The target is a TF-B3 domain-containing protein from Saliceae.

Target sequence: MEIELVNKKLTTTDIESRLSYPTGNLWPFQMVQGENAISLAARDPTGRVWEFKLYTRTHGRYNKPVFGGGWLKYVREKGLTVNDSIILTMVADAENGVSYNIRVEPNTELAI

Starting minibinder sequence: NNVENMTPREKRALARLLRRILRAKREYERRRREGESDEAIDEALARLIAAYQRFKRQLARALQ

Predicted starting complex, target first:
């Protein structure tokens, strides 16, 4: 089973700060009391694993979840720019349990 | 490895739970998209979370 958690075109804020995370896809993650971040390891197509942090509780009742931790390192090392897209998926199966994949879809203007 | 030790019955049970997660996820997304009440959306979210937690618990038992 593969579920798309993020599929978005990157904004200037995403590239410079933190990736906005869709609130509709928080259901796989449960915050432990007293903590405000969940560690998430995602594998890219080359097999490299990237370490991120998902901040799921910002203030009060409304959630403005963001992706941080190694996010800016990922942006720099992949050379991401505005209008590139990222896709984060969750894979759940009996063999491997729950794991995450991340990939880049370059801006179509720049794609070969 | 864990997959080779899992019984056909355990695999079928996990597959059923995965399908329940997908069905619950579709219903949650539909209620959000169609702007249903907060109560109706929260009900669907609770069912989705419960389905996912049941899968994780069953998976953990099968892999121990």
């Amino acid at each position: 089973m593969e579920i798309e958690l993020v599929n978005k075109k990157l904004t200037t804020t995403d590239i410079e700060s933190r990736l906005s995370y869709p609130t509709g896809n928080l259901w796989p993650f449960q915050m432990v009391q007293g903590e405000n971040a969940i560690s998430l390891a995602a594998r890219d197509p080359t097999g490299r694993v990237w370490e991120f942090k998902l901040y799921t509780r910002t203030h009060g009742r409304y959630n403005k979840p963001v992706f941080g931790g190694g996010w800016l390192k990922y942006v720099r090392e992949k050379g991401l720019t505005v209008n590139d897209s990222i896709i984060l998926t969750m894979v759940a199966d009996a063999e491997n349990g729950v794991s995450y994949n991340i990939r880049v879809e370059p801006n179509t203007e720049l794609a070969i | 490895n864990n997959v080779e030790n899992m019984t056909p019955r355990e695999k079928r049970a996990l597959a059923r739970l995965l399908r329940r997660i997908l069905r619950a996820k579709r219903e949650y997304e539909r209620r959000r998209r169609e702007g249903e009440s907060d109560e109706a959306i929260d009900e669907a979210l609770a069912r989705l979370i419960a389905a996912y937690q049941r899968f994780k618990r069953q998976l953990a038992r099968a892999l121990q």

All structures and binding effects described here are computed, and none has been measured.

## Trial 1: L18Y

The first substitution, L18Y, is in the binder's first helix, where Leu18 rests against the target's Met1 and Ala92. The predicted effect is strongly negative relative to the baseline, meaning the best design so far, here the starting one. The variant cannot be placed reliably on the target. A plausible reason is that the space between these strand residues fits leucine but not a long aromatic ring with a hydroxyl. Leu18 stays.

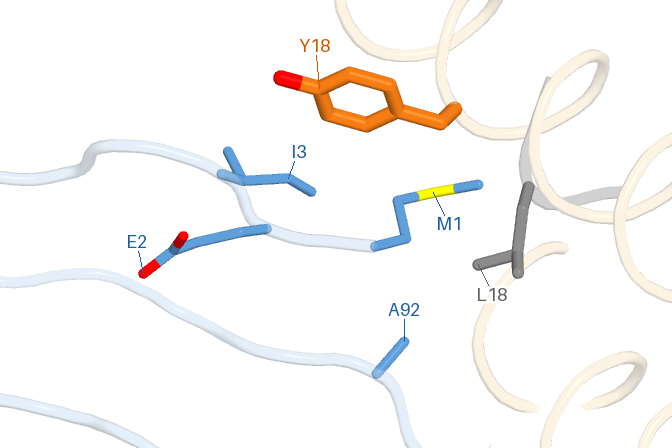
L18Y, with the old side chain in gray, the new one in orange, and target residues Met1, Glu2, Ile3 and Ala92 in blue. These views use one predicted model apiece and draw its polar contacts as dashes; a bond that most other predictions lack is treated as absent in the text.

## Trial 2: K25H

Further along the same helix, K25H replaces a lysine that lies against the target's Ile3 and Trp27. This variant outperforms the baseline in silico by a wide margin and takes its place. His25 keeps both partners, while binder Tyr28 gains a hydrogen bond to the backbone of target Gly24 and binder Ile21 loses touch with Trp27. A compact, largely neutral ring probably suits these hydrophobic neighbors better than a flexible, charged chain.

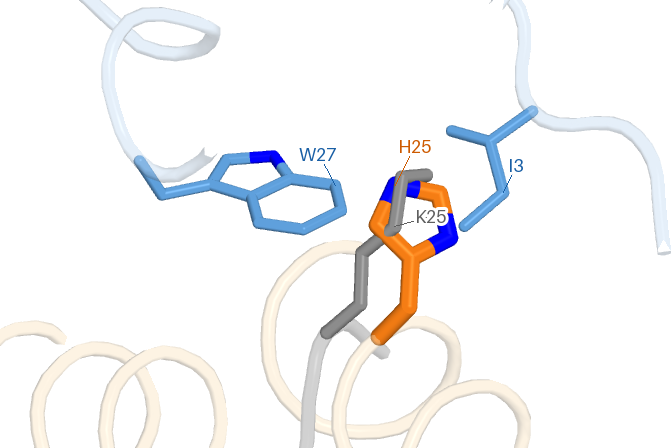
K25H beside target residues Ile3 and Trp27.

## Trial 3: R32S

Binder Arg32 only grazes the target's loop residues Gly24 and Asn25, and R32S shortens it to serine. The predicted effect is negative, so arginine is retained. Serine makes no lasting contact with the target, and the distant contact between binder Lys11 and target Glu95 also disappears. Even a light contact at the rim may be useful, although serine's weaker preference for helices could also contribute.

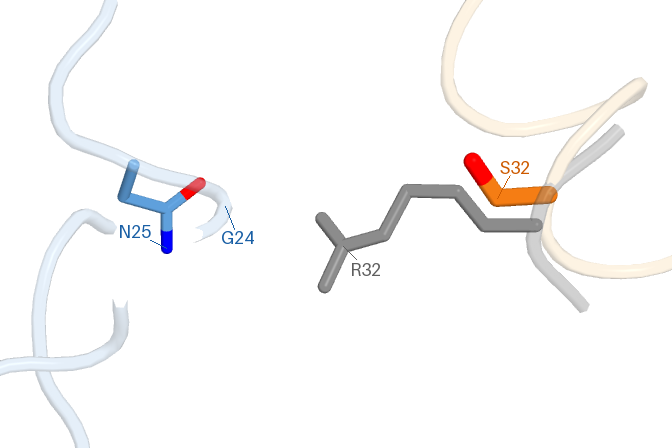
R32S near Gly24 and Asn25 of the target.

## Trial 4: L45D

In the binder's second helix, L45D puts aspartate in place of a leucine that just brushes target Trp27. The variant underperforms badly in silico and is dropped. No dependable bound arrangement emerges. So faint an original contact hardly explains the loss; perhaps leucine supports the packing of the binder's own helices, or a charge is costly beside the hydrophobic patch around Trp27.

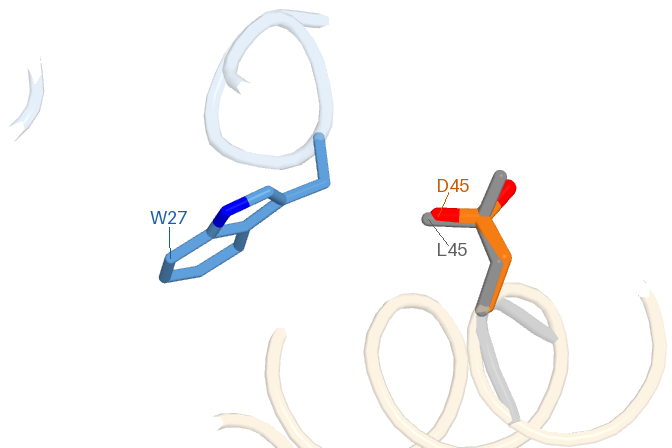
L45D laid onto the baseline's pose, with target Trp27.

## Trial 5: A15D

A15D adds an acidic group to the first helix, where binder Ala15 has no consistent partner on the target. Here the predicted effect is positive, and Asp15 joins His25 in the baseline. The aspartate makes only glancing contact with target Ala94, which does not explain the gain.

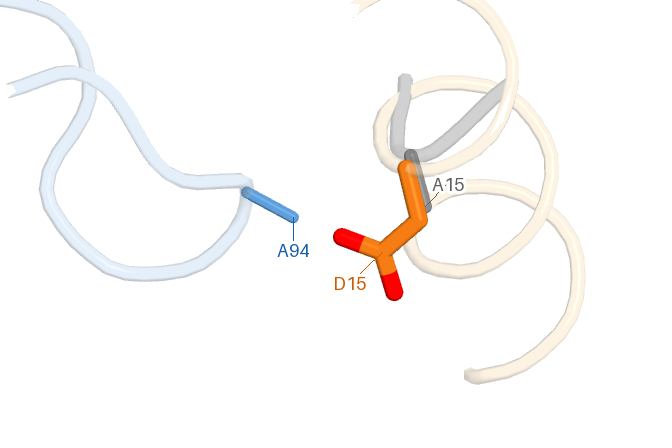
A15D and target residue Ala94.

## Trial 6: D15L

D15L exchanges that aspartate, with its faint touch on target Ala94, for leucine. In silico the variant underperforms the baseline, which keeps Asp15. Leucine does settle against Ala94, so a closer contact is not necessarily a better one. One possibility is that much of its hydrophobic surface remains exposed at this edge of the interface.

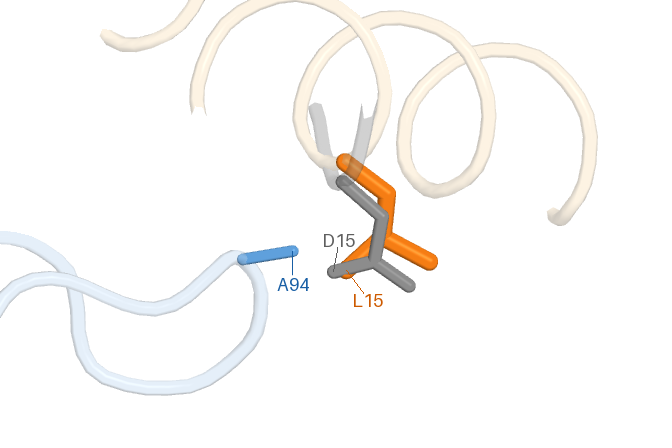
D15L next to target Ala94.

## Trial 7: L48F

Binder Leu48, in the second helix, sits against target Trp27, and L48F makes it aromatic. The predicted effect is large and negative, and leucine remains. The modelled complex is too uncertain to assign new contacts. Since both side chains are hydrophobic, shape is the likelier problem: a broad, rigid ring may crowd the tryptophan or the neighboring binder residues.

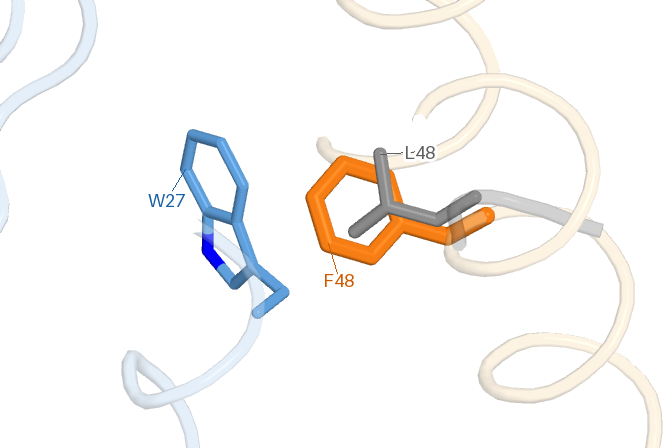
L48F with the target's Trp27.

## Trial 8: L59H

Near the end of the second helix, L59H replaces a leucine that contacts target Gly97. The variant outperforms the baseline in silico, and His59 is carried forward. Histidine still lies against Gly97 and adds hydrogen bonds to the backbone of target Ala94, Glu95 and Gly97. A loop often leaves backbone groups free to pair with a polar side chain, which probably gives histidine its advantage.

Other contacts shift too. Binder Phe55 moves from target Ala92 to Gly97 and Val98, binder Gln53 gains a hydrogen bond to target Gln30, and binder Val3 leaves target Glu95.

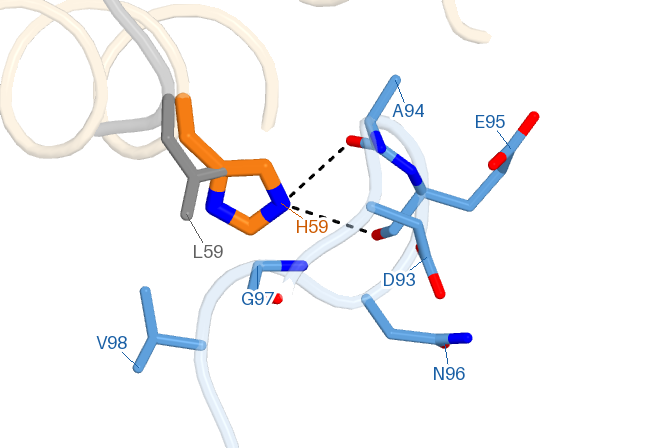
L59H and the target segment from Asp93 to Val98.

## Trial 9: Y52R

Binder Tyr52 reaches from the second helix to the target's Trp27, Pro28, Met90 and Val98. Changing it to arginine, Y52R, has a strongly negative predicted effect, so tyrosine stays. No trustworthy placement is found for the variant. The ring likely bridges these nonpolar residues, whereas arginine would bring a charge into a site with little to compensate it.

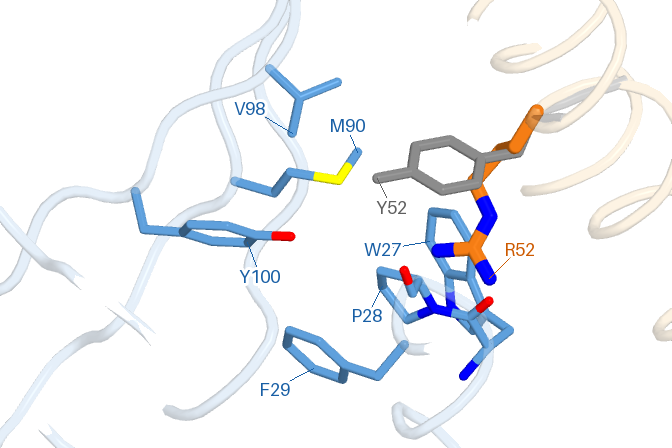
Y52R laid onto the baseline's pose, with target Trp27, Pro28, Phe29, Met90, Val98 and Tyr100.

## Trial 10: D15E

D15E lengthens binder Asp15, which skims target Ala94, while preserving its charge. The predicted effect is neutral, and the baseline is unchanged. Glutamate touches Ala94 just as lightly, suggesting that the extra reach finds nothing useful. The hydrogen bond from binder Gln53 to target Gln30 is lost without evident cost.

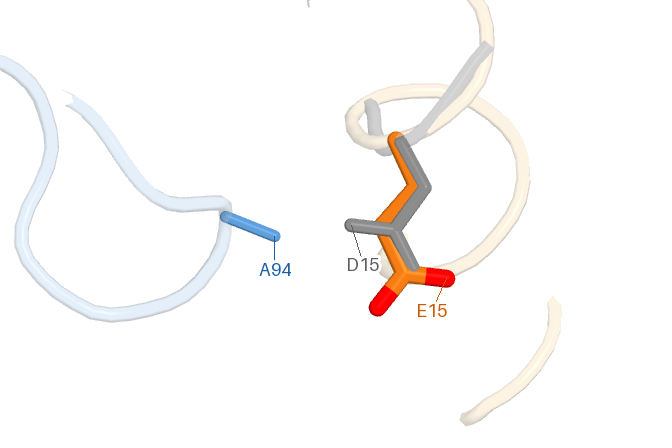
D15E alongside target Ala94.

## Trial 11: L63H

L63H alters the end of the second helix, where binder Leu63 has no stable contact with the target. The variant performs about as well as the baseline in silico and is not adopted. His63 rests on target Glu95 and hydrogen-bonds to its backbone, and binder Met6 also meets Glu95. Contacts near a potentially frayed helix end may only repay the cost of ordering it and displacing water.

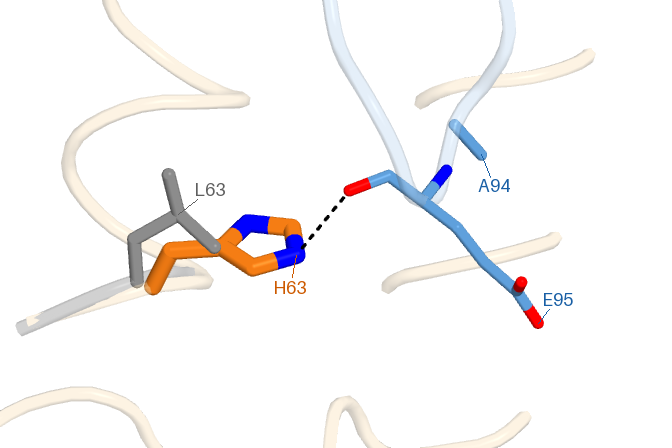
L63H near target residues Ala94 and Glu95.

## Trial 12: L22N

Binder Leu22, in the first helix, covers the target's Met1 and Ile3, and L22N makes it smaller and polar. The prediction hardly moves, and Leu22 is kept. Asparagine retains only a light touch on Met1, and binder Gln53 again loses its bond to target Gln30. The hydrophobic contact at position 22 appears to contribute little.

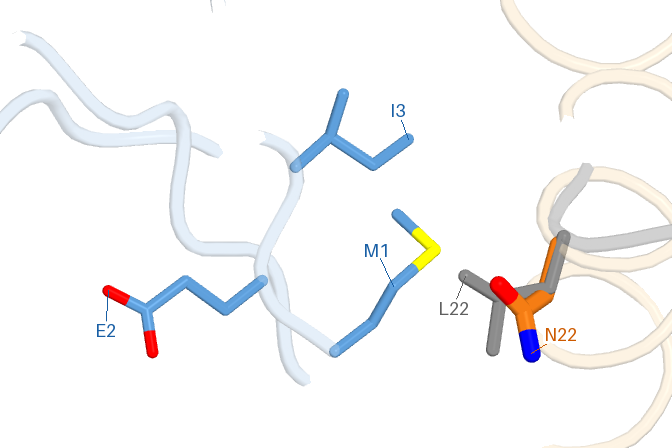
L22N with Met1, Glu2 and Ile3 of the target.

## Trial 13: H59A

H59A removes the binder's histidine ring that lies on target Gly97 and bonds to the backbone of Ala94, Glu95 and Gly97. The result underperforms in silico, so His59 stays. Alanine has no persistent target contact, and binder Phe55 loses Gly97. Histidine is now favored over both leucine and alanine, supporting the inference that this position benefits from reach combined with hydrogen bonding.

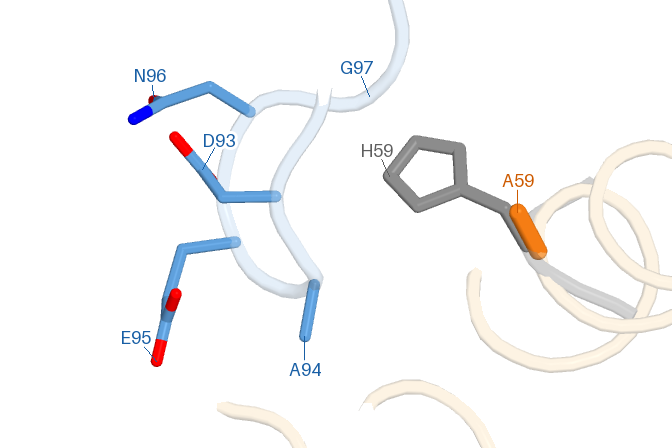
H59A and the target loop from Asp93 to Gly97.

## Trial 14: I21V

I21V trims one carbon from binder Ile21, a first-helix residue in contact with target Met1. In silico the variant is level with the baseline, which retains isoleucine. Valine still reaches Met1, so the smaller branched side chain seems sufficient.

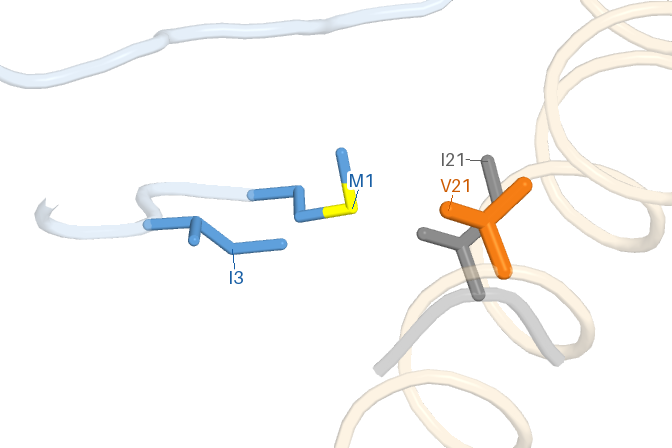
I21V beside target Met1 and Ile3.

## Trial 15: D15A

D15A restores the original alanine in place of binder Asp15, a marginal neighbor of target Ala94. There is no appreciable predicted effect, and Asp15 remains. Alanine now grazes Ala94 as well. The advantage of aspartate in trial 5 therefore does not reappear. It may depend on the rest of the binder, which has since acquired His59, but the contacts do not settle the matter.

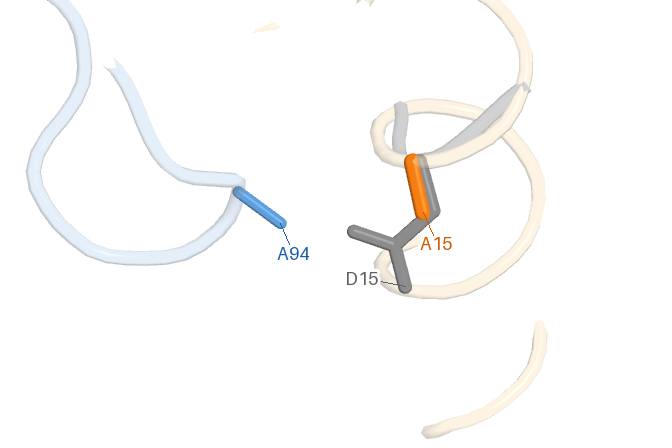
D15A with target residue Ala94.

## Trial 16: M6I

In the loop before the first helix, binder Met6 leans on target Ala94, and M6I gives it a branched side chain. The variant roughly matches the baseline in silico and is set aside. Isoleucine contacts both Ala94 and Glu95, while binder Gln53 loses its bond to target Gln30. These changes may offset each other, or both may simply be minor.

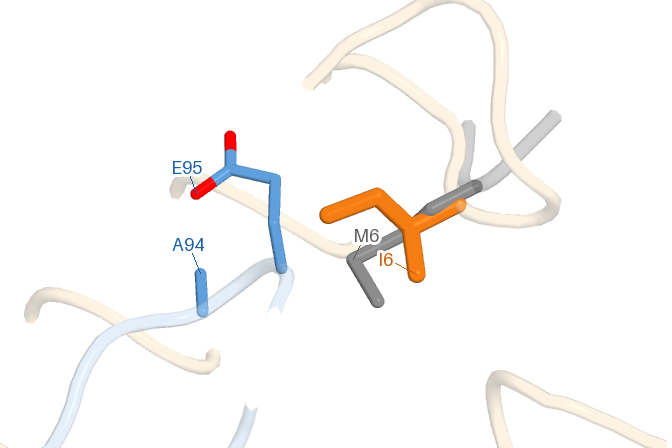
M6I near the target's Ala94 and Glu95.

## Trial 17: L22Q

L22Q places glutamine where binder Leu22 meets the target's Met1 and Ile3. The predicted effect is negligible, leaving the baseline as it is. Glutamine holds on to Met1 but not Ile3. Together with L22N, this suggests a position open enough to water to accept a neutral polar side chain.

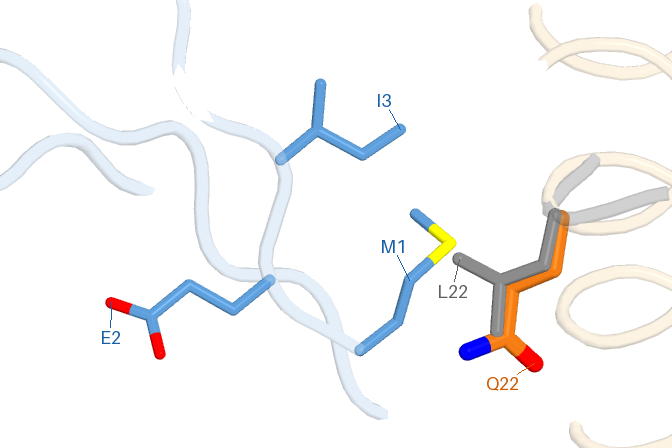
L22Q with target residues Met1, Glu2 and Ile3.

## The resulting design

The best design carries K25H, A15D and L59H. It far outperforms the starting design in silico, and its interface is predicted with confidence.

Final sequence: NNVENMTPREKRALDRLLRRILRAHREYERRRREGESDEAIDEALARLIAAYQRFKRQHARALQ

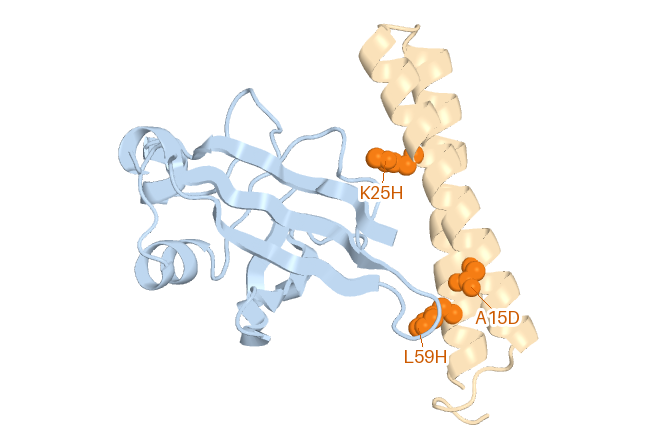
The final complex, with the target in pale blue, the binder in pale orange, and the side chains changed by A15D, K25H and L59H as orange spheres.

## What this target wants from a binder

The predictions favor a closely fitted, mostly uncharged core around the target's Trp27 and nearby strands. On the binder, this means an aromatic Tyr52 spanning target Trp27, Pro28, Met90 and Val98, with leucine-sized side chains at position 48, against Trp27, and position 18, against Met1 and Ala92. Histidine is strongly preferred to lysine at binder position 25, between target Ile3 and Trp27. Binder Leu45 also appears important despite its slight contact.

Around that core, the predictions favor side chains that reach the target's loops: binder His59 hydrogen-bonding to the backbone of Ala94, Glu95 and Gly97, and the long binder Arg32 beside Gly24. Binder positions 6, 21, 22 and 63 tolerate the substitutions tried, and the Gln53 hydrogen bond seems dispensable. With His59 present, position 15 accepts aspartate, glutamate or alanine about equally.

The predictions weigh most heavily against aromatic bulk at binder positions 18 and 48, aspartate at 45 and arginine at 52. They also disfavor leucine at 15 and short side chains at 32 and 59. Extra contacts at the rim do not by themselves improve predicted binding.